The starting design was a 91-residue minibinder that lay against a DUF4352 domain-containing protein from Actinomycetota, holding on mainly through its first helix, the following loop and a small sheet.

Target sequence: MTDAEHRRDGDRGKATLRETRDRGRMVRRRNVAAVAMLASLAACVSTKANQPPSSPSIPTTTVSMGQRVETTAGNIVVVYSLLPSVGKAPGANMVLVAADIQACAGAHPTTVTGVQRTLFVVETPDDHAWPSVAAVKKPELKPALFAKPKQCERGWVTFSIPQAQKPAYVVLNSSALVKWKIP

Starting binder sequence: MERDELSRALGEIAAEAARAFEARRGRAYPPPSFLVKVGDDLFAVTVDRERGRISVSVSHDRKPSRRIRRLARAVLRVAKRLIRRALRRLR

Structure prediction before any mutation:
Amino acid sequence: MTDAEHRRDGDRGKATLRETRDRGRMVRRRNVAAVAMLASLAACVSTKANQPPSSPSIPTTTVSMGQRVETTAGNIVVVYSLLPSVGKAPGANMVLVAADIQACAGAHPTTVTGVQRTLFVVETPDDHAWPSVAAVKKPELKPALFAKPKQCERGWVTFSIPQAQKPAYVVLNSSALVKWKIP
Amino acid sequence: MERDELSRALGEIAAEAARAFEARRGRAYPPPSFLVKVGDDLFAVTVDRERGRISVSVSHDRKPSRRIRRLARAVLRVAKRLIRRALRRLR
């Protein structure tokens, strides 16, 4: 478990460096020169320097299990429950959990109104989100795009999470986040 | 159905995918996936923030045929173009 969170070596460096280079070397400029704001920003450095405000943040809605949420993609989604331990996952110290999920088309479905398991993740208390994996509990949530209002799909979505972690939320991870709190 | 249907379907999600990617920049959250239908086949498009790549997978529970793999490559090619264009507009 190591590379994932520590090194920031190539990972963060890659994304950050790429953005810097993509911005046309604005940065090298940092030296930017140092830019204009160096002296005065030294005074501001006591804050999170160079971090943009969190605006816009990812729109997030948090609800309880069983509550229905209408999404911007035109779905009405509900997570009814999560079963802890529905099988053994590959990898040391991992366990499979499964969520009972229903998605239906709302009143005005578009060409992107639909569902599949990869839209969902499970968030653990350490703020790590774990992707769905191939289903082991039937019936599984089948992928679908909804052409008409009230079309629905319901089924289990399976996730692999560390055995030592207690799942905190089932999350619909799209342009906005919808989180169902696991009691 | 090929290029025109594909461009229309992916055009409808390109701006949404670009916005979702930009909103997650600098955060430790997995990249979102977006669905697109091409003919009778359902595909998922994902923008991989850490590597700057766009990936496409087939959203079927069956193994992809040669035709499906060819469609997936076409989806990937068009998605790269349209989403990268949308990302440039946000900057």
């Amino acid at each position: 478990m190591t590379d994932a969170e520590h090194r920031r070596d190539g990972d963060r460096g890659k994304a950050t460096l790429r953005e810097t280079r993509d911005r046309g070397r604005m940065v090298r400029r940092r030296n930017v020169a140092a830019v204009a704001m160096l002296a005065s920003l030294a005074a501001c450095v006591s804050t999170k320097a160079n971090q943009p405000p969190s605006s816009p943040s990812i729109p997030t809605t948090t609800v309880s299990m069983g509550q229905r949420v209408e999404t911007t993609a035109g779905n009405i989604v509900v997570v009814y429950s999560l079963l802890p331990s529905v099988g053994k996952a590959p990898g040391a110290n991992m366990v499979l959990v499964a969520a009972d999920i229903q998605a239906c088309a709302g009143a005005h479905p578009t060409t992107v109104t639909g569902v599949q398991r990869t839209l969902f993740v499970v968030e653990t208390p350490d703020d790590h989100a774990w992707p769905s994996v191939a289903a082991v509990k039937k019936p599984e949530l089948k992928p679908a795009l909804f052409a008409k209002p009230k079309q629905c799909e319901r089924g289990w979505v399976t996730f692999s999470i560390p055995q030592a972690q207690k799942p905190a939320y089932v999350v619909l991870n799209s342009s906005a986040l919808v989180k169902w709190k696991i009691p | 159905m090929e290029r025109d249907e594909l461009s229309r379907a992916l055009g409808e999600i390109a701006a949404e995918a670009a916005r979702a990617f930009e909103a997650r920049r600098g955060r430790a959250y997995p990249p979102p996936s977006f669905l697109v239908k091409v003919g009778d086949d359902l595909f998922a498009v994902t923008v991989d923030r850490e590597r700057g790549r766009i990936s496409v997978s087939v959203s079927h529970d069956r193994k992809p045929s040669r035709r499906i793999r060819r469609l997936a490559r076409a989806v990937l090619r068009v998605a790269k173009r349209l989403i990268r264009r949308a990302l440039r507009r946000l900057r």

The complexes described here were modeled, and every binding outcome is a prediction drawn from them, not a measurement.

The binder's first helix ran past target T111, V112 and S175, with R24 reaching N173 and S174. Its loop residues Y29 and P30 covered the target strands, while L35 and L42 met the region around target L145. Each mutant was compared with the reference, the best design up to that point.

## Mutant 1: E12D/I13Y

In the binder's first helix, E12 hydrogen-bonded to target T111 and I13 rested against V112. Under E12D/I13Y, predicted affinity went down, and the pair was dropped. Y13 still met V112, but D12 lost its hold. Either the shorter acid or the bulkier ring could have been responsible.

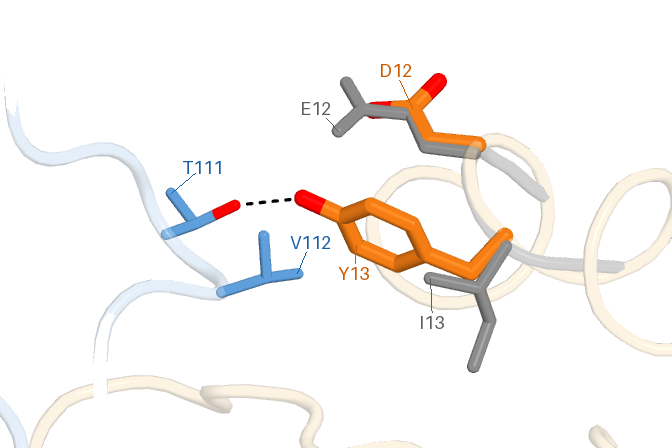
E12D/I13Y near target T111 and V112, with old side chains gray, new ones orange and target residues blue. Here and below, any dashes link polar atoms that lie close in one sampled model; some don't hold up in repeat predictions, and the text doesn't count them.

## Mutant 2: E12D

E12D alone shortened the side chain that reached target T111. Carrying it, the binder was predicted to bind like the reference, which stayed in place. The hydrogen bond vanished again, so it seemed dispensable, and the earlier loss probably came from I13Y, alone or in combination.

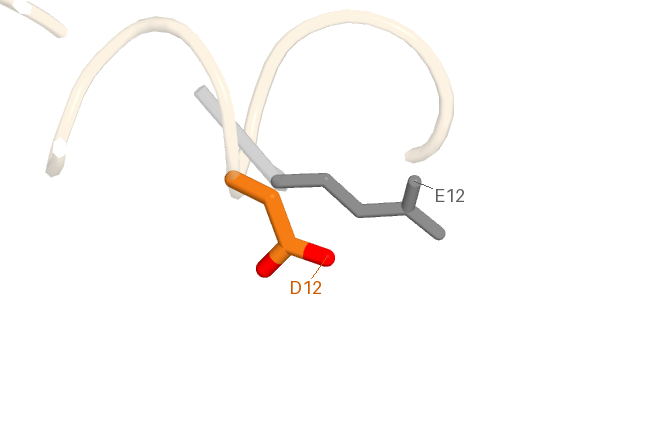
E12D, with no target residue close enough to draw.

## Mutant 3: Y29W/D61E

Binder Y29 hydrogen-bonded to target E123 and lay over A129, N173 and L177, while D61, in another loop, sat near the like-charged E140. The Y29W/D61E mutant's affinity was estimated to be close to the reference's, and it was not kept. W29 gave up the E123 bond but spread onto V121 and V171 and bonded to the D127 backbone; E61 touched P143. This largely nonpolar patch apparently accepted either ring.

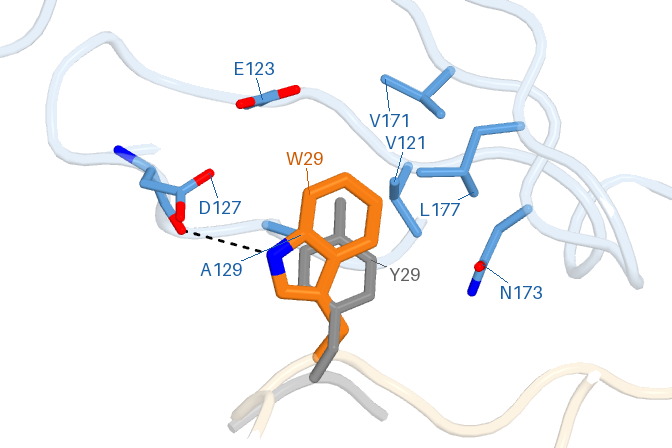
Y29W among target V121, E123, A129, V171 and L177.

## Mutant 4: S33N

S33, on the binder's first strand, only grazed target T118, L119 and N173. With S33N, modeled binding held, and serine stayed. N33 leaned on T118 and hydrogen-bonded to it, perhaps gaining no more than it cost to strip water from the amide.

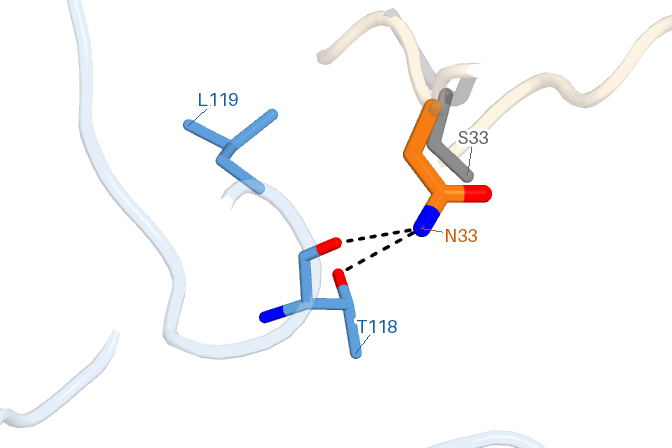
S33N beside target T118 and L119.

## Mutant 5: E16P

E16, in the binder's first helix, lay against target S175 and hydrogen-bonded to it. Relative to the reference, E16P was predicted to bind about the same, and was set aside. Proline only brushed S175, suggesting that this bond was also expendable.

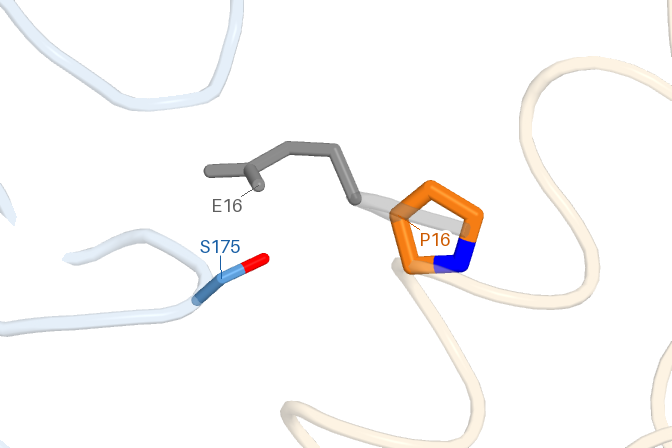
E16P beside target S175.

## Mutant 6: R27Y/E50K

Binder loop residue R27 rested on target I58, whereas E50, on the second strand, had no lasting partner. Under R27Y/E50K, computed affinity held steady, and neither edit was retained. Y27 still met I58 and K50 remained free. A ring could presumably cover isoleucine as well as arginine's hydrocarbon stem did.

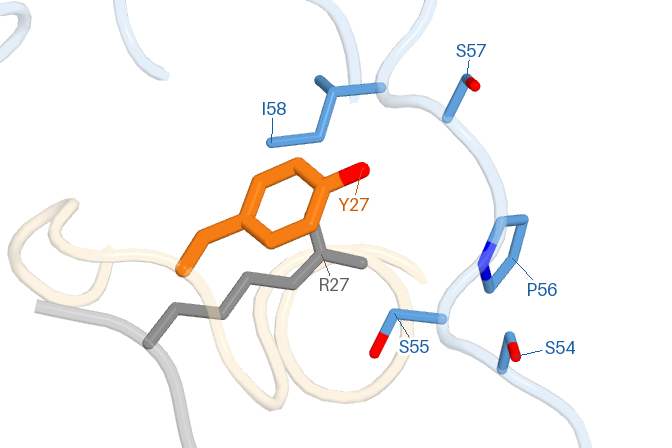
R27Y along target S54 to I58.

## Mutant 7: E16I

E16I put a branched hydrocarbon in place of the binder glutamate bonded to target S175. Carrying it, the binder was expected to bind worse than the reference, so it was discarded. I16 only skimmed V112 and S175. Proline had lost the same bond harmlessly, so the cause may have been the accompanying repositioning, which brought binder R27 near the like-charged target K179.

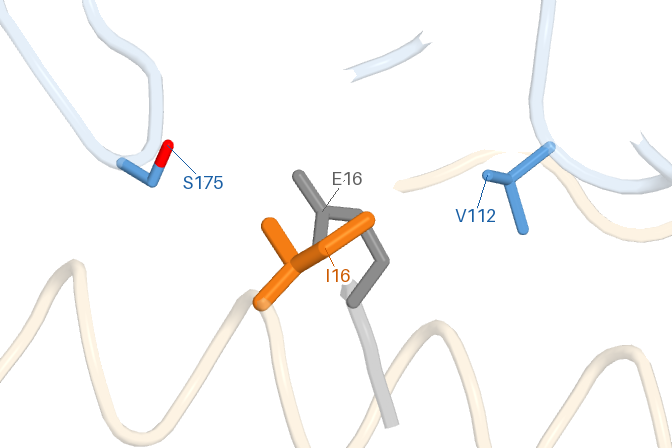
E16I near target V112 and S175.

## Mutant 8: R51W

Binder loop residue R51 made only glancing contact with target R18. The R51W mutant's estimated affinity was close to that of the reference, which remained unchanged. Tryptophan found no stable partner, and the binder adopted a different placement, making this result hard to interpret.

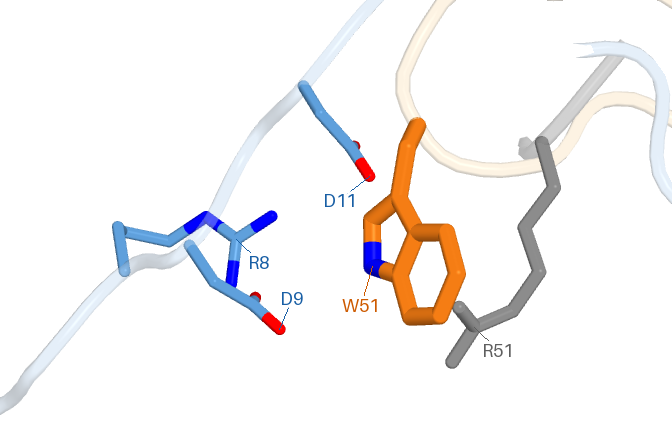
R51W near target R8, D9 and D11.

## Mutant 9: A28R/A44S

Both binder alanines fell just short of firm contact: A28 in the loop with target D127, and A44 on the second strand with Q116. With A28R/A44S, predicted binding improved, and this mutant became the reference. R28 lay along D127 and bonded to its backbone, while S44 hydrogen-bonded to Q116. Binder Y29 also gained V121 and V171, and E50 formed a salt bridge with target R18. Supplying polar partners plausibly helped, although neither edit was tested alone.

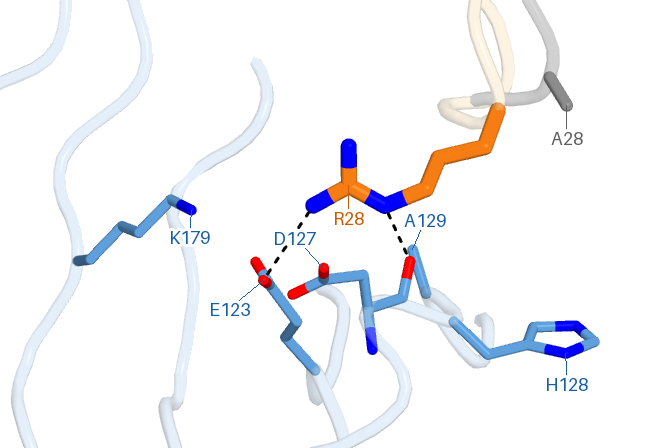
A28R near target E123, D127, H128 and A129.

## Mutant 10: K80H

K80, in the binder's second helix, formed a salt bridge with target E19. Relative to the new reference, K80H probably bound the same according to the prediction, and lysine was kept. The shorter, mostly neutral histidine lost the contact, implying that this ion pair contributed little.

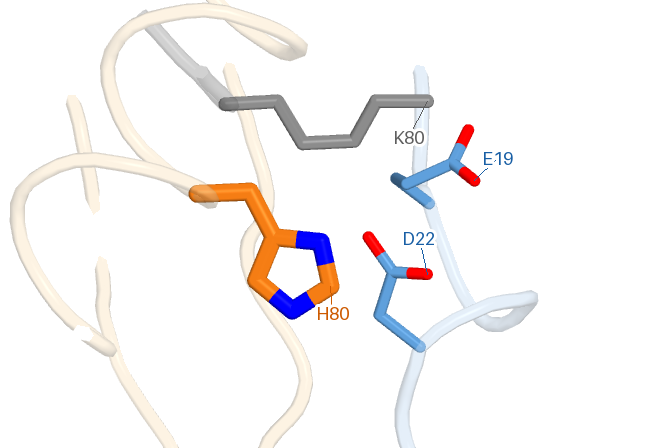
K80H near target E19 and D22.

## Mutant 11: Y29R/H60L

Binder Y29 now covered target V121, A129, V171, N173 and L177 and bonded to E123; loop residue H60 made a backbone hydrogen bond with target A15. Under Y29R/H60L, modeled affinity fell, and the pair was dropped. L60 preserved its backbone bond, but R29 left the patch for I58, close to the positive K179. The bond from binder S44 to Q116 also disappeared. Losing the aromatic cover was the likelier cause, though the edits were not separated.

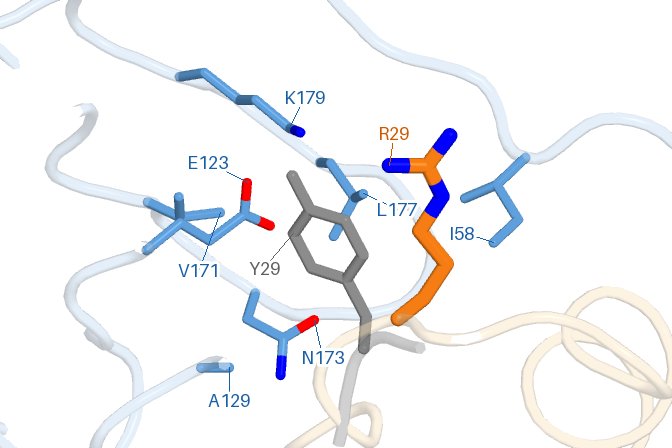
Y29R with target I58, E123, A129, V171, L177 and K179.

## Mutant 12: F34R

F34, on the binder's first strand, touched target Q116 only lightly. Carrying F34R, the binder was predicted to bind worse than the reference, and the edit went no further. Arginine made only faint contacts with V112, Q116 and S174, while binder P32 lost S174 and E16 lost its bond to S175. The phenyl ring may have been bracing the binder's own fold.

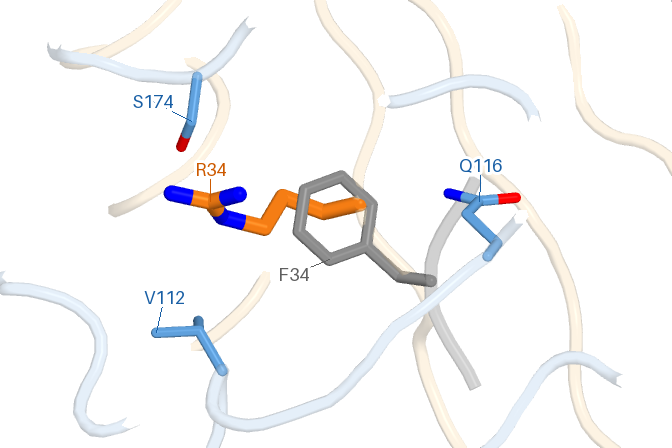
F34R near target V112, Q116 and S174.

## Mutant 13: L76V

L76, in the binder's second helix, sat against target L17. The L76V mutant's affinity was estimated to be lower than the reference's, so leucine stayed. V76 no longer reached the target, and the salt bridges from binder E50 and K80 opened. Valine, shorter and less suited to helices, may have loosened this flank.

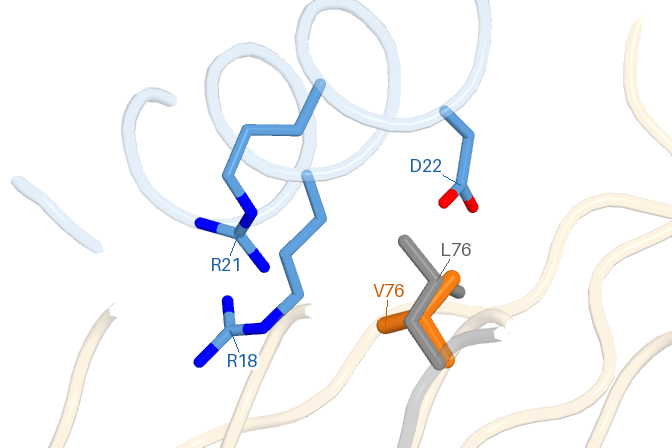
L76V near target R18, R21 and D22.

## Mutant 14: L35Y

L35, on the binder's first strand, nestled against target Q116, P143 and L145. With L35Y, predicted binding worsened sharply, and the edit was rejected. Tyrosine left P143 and L145 for G114, V115 and L119, bonding to the backbone of V115 and Q116. Binder Y29 meanwhile lost V121 and V171. The larger, polar-tipped ring probably did not fit the leucine's site, and its new bonds could not compensate.

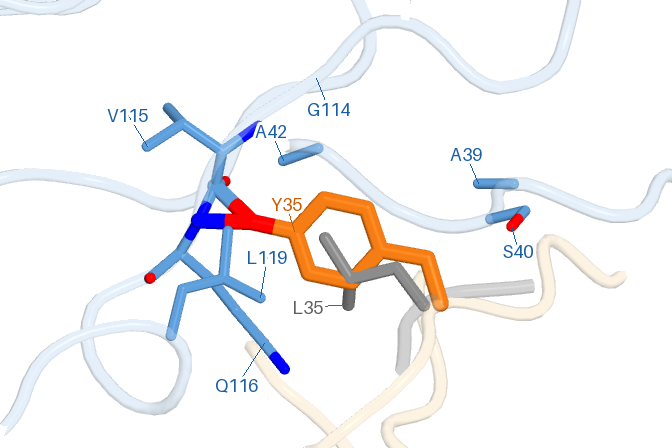
L35Y near target G114, V115, Q116 and L119.

## Mutant 15: E22I

E22, in the binder's first helix, had no persistent contact with the target. Relative to the reference, E22I was predicted to bind worse, and was not adopted. Isoleucine made no contact either. The salt bridges from binder E50 and K80 were lost, but the contacts offered no clear explanation.

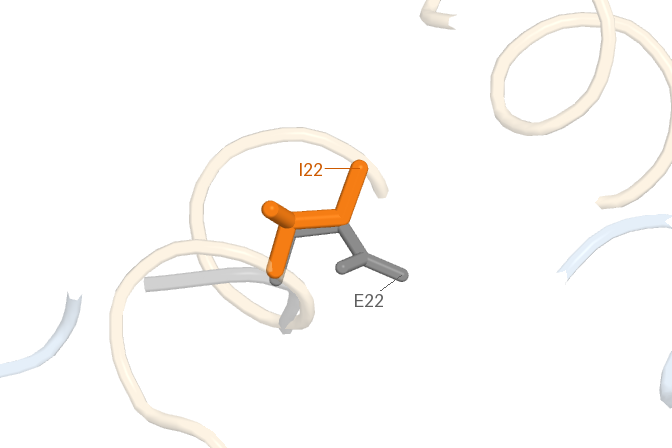
E22I, with no target residue within drawing distance.

## Mutant 16: P32L

P32, on the binder's first strand, lay against target S174. Under P32L, computed affinity rose, and the mutant became the reference. L32 contacted both N173 and S174, and the backbone of neighboring binder P31 hydrogen-bonded to N173. Greater reach and a freer backbone probably seated this segment better. The gain came despite the loss of the E50 salt bridge, which argued against that bridge being essential.

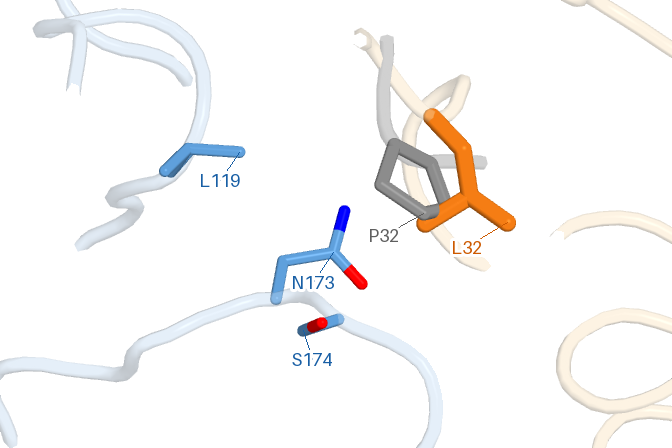
P32L beside target L119, N173 and S174.

## Mutant 17: D48W

D48, on the binder's second strand, held no regular partner on the target. Carrying D48W, the binder was predicted to bind better than the reference, and the edit was kept. W48 made no lasting contact either, although binder S33 gained a bond to the target T118 backbone. The benefit may have been indirect, since tryptophan favors strands more than aspartate does, but the contacts left the cause open.

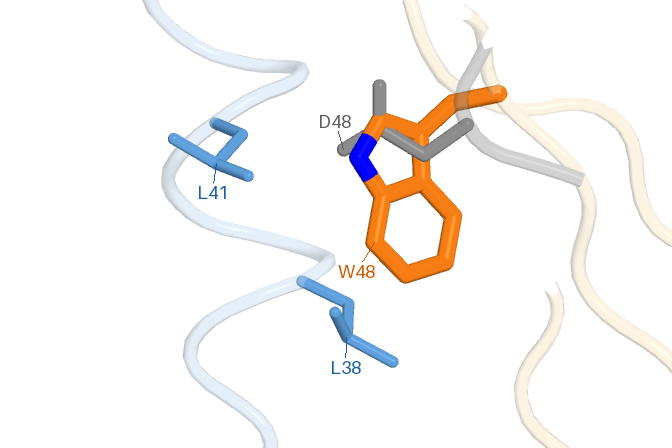
D48W with target L38 and L41.

## What the target wants

The best design carried A28R/P32L/A44S/D48W. It was predicted to bind far better than the start, with a confidently modeled interface.

Final binder sequence: MERDELSRALGEIAAEAARAFEARRGRRYPPLSFLVKVGDDLFSVTVWRERGRISVSVSHDRKPSRRIRRLARAVLRVAKRLIRRALRRLR

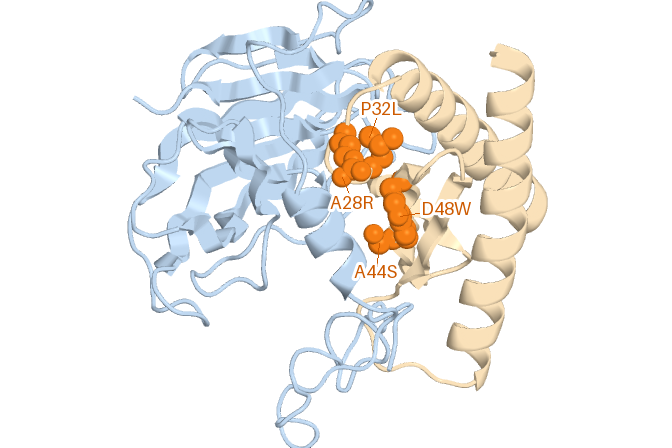
The final complex, with the target pale blue, the binder pale orange and the changed side chains as orange spheres.

The predictions favored an aromatic residue at binder position 29, beside P30, over the target strands bearing V121, A129 and L177. They favored leucine at 35, which shared target P143 and L145 with L42, and leucine over proline at 32, against N173 and S174. Around these lay hydrogen bonds: from binder R24 and the backbone of P30 and P31 to target N173, from S33 to T118, and from S44 and the F34 backbone to Q116. The polar pair R28 and S44 was favored jointly, though R28 was not among the final contacts, and W48 was favored without a direct partner.

The predictions weighed most heavily against tyrosine at binder position 35. They also disfavored isoleucine at 16 or 22, arginine at 34 and valine at 76 and, less certainly because they came in pairs, tyrosine at 13 and arginine at 29. Individual polar contacts from E12, E16 and K80 appeared dispensable. Overall, the models favored well-fitted nonpolar side chains on the target's nonpolar patches, with polar partners at N173 and Q116.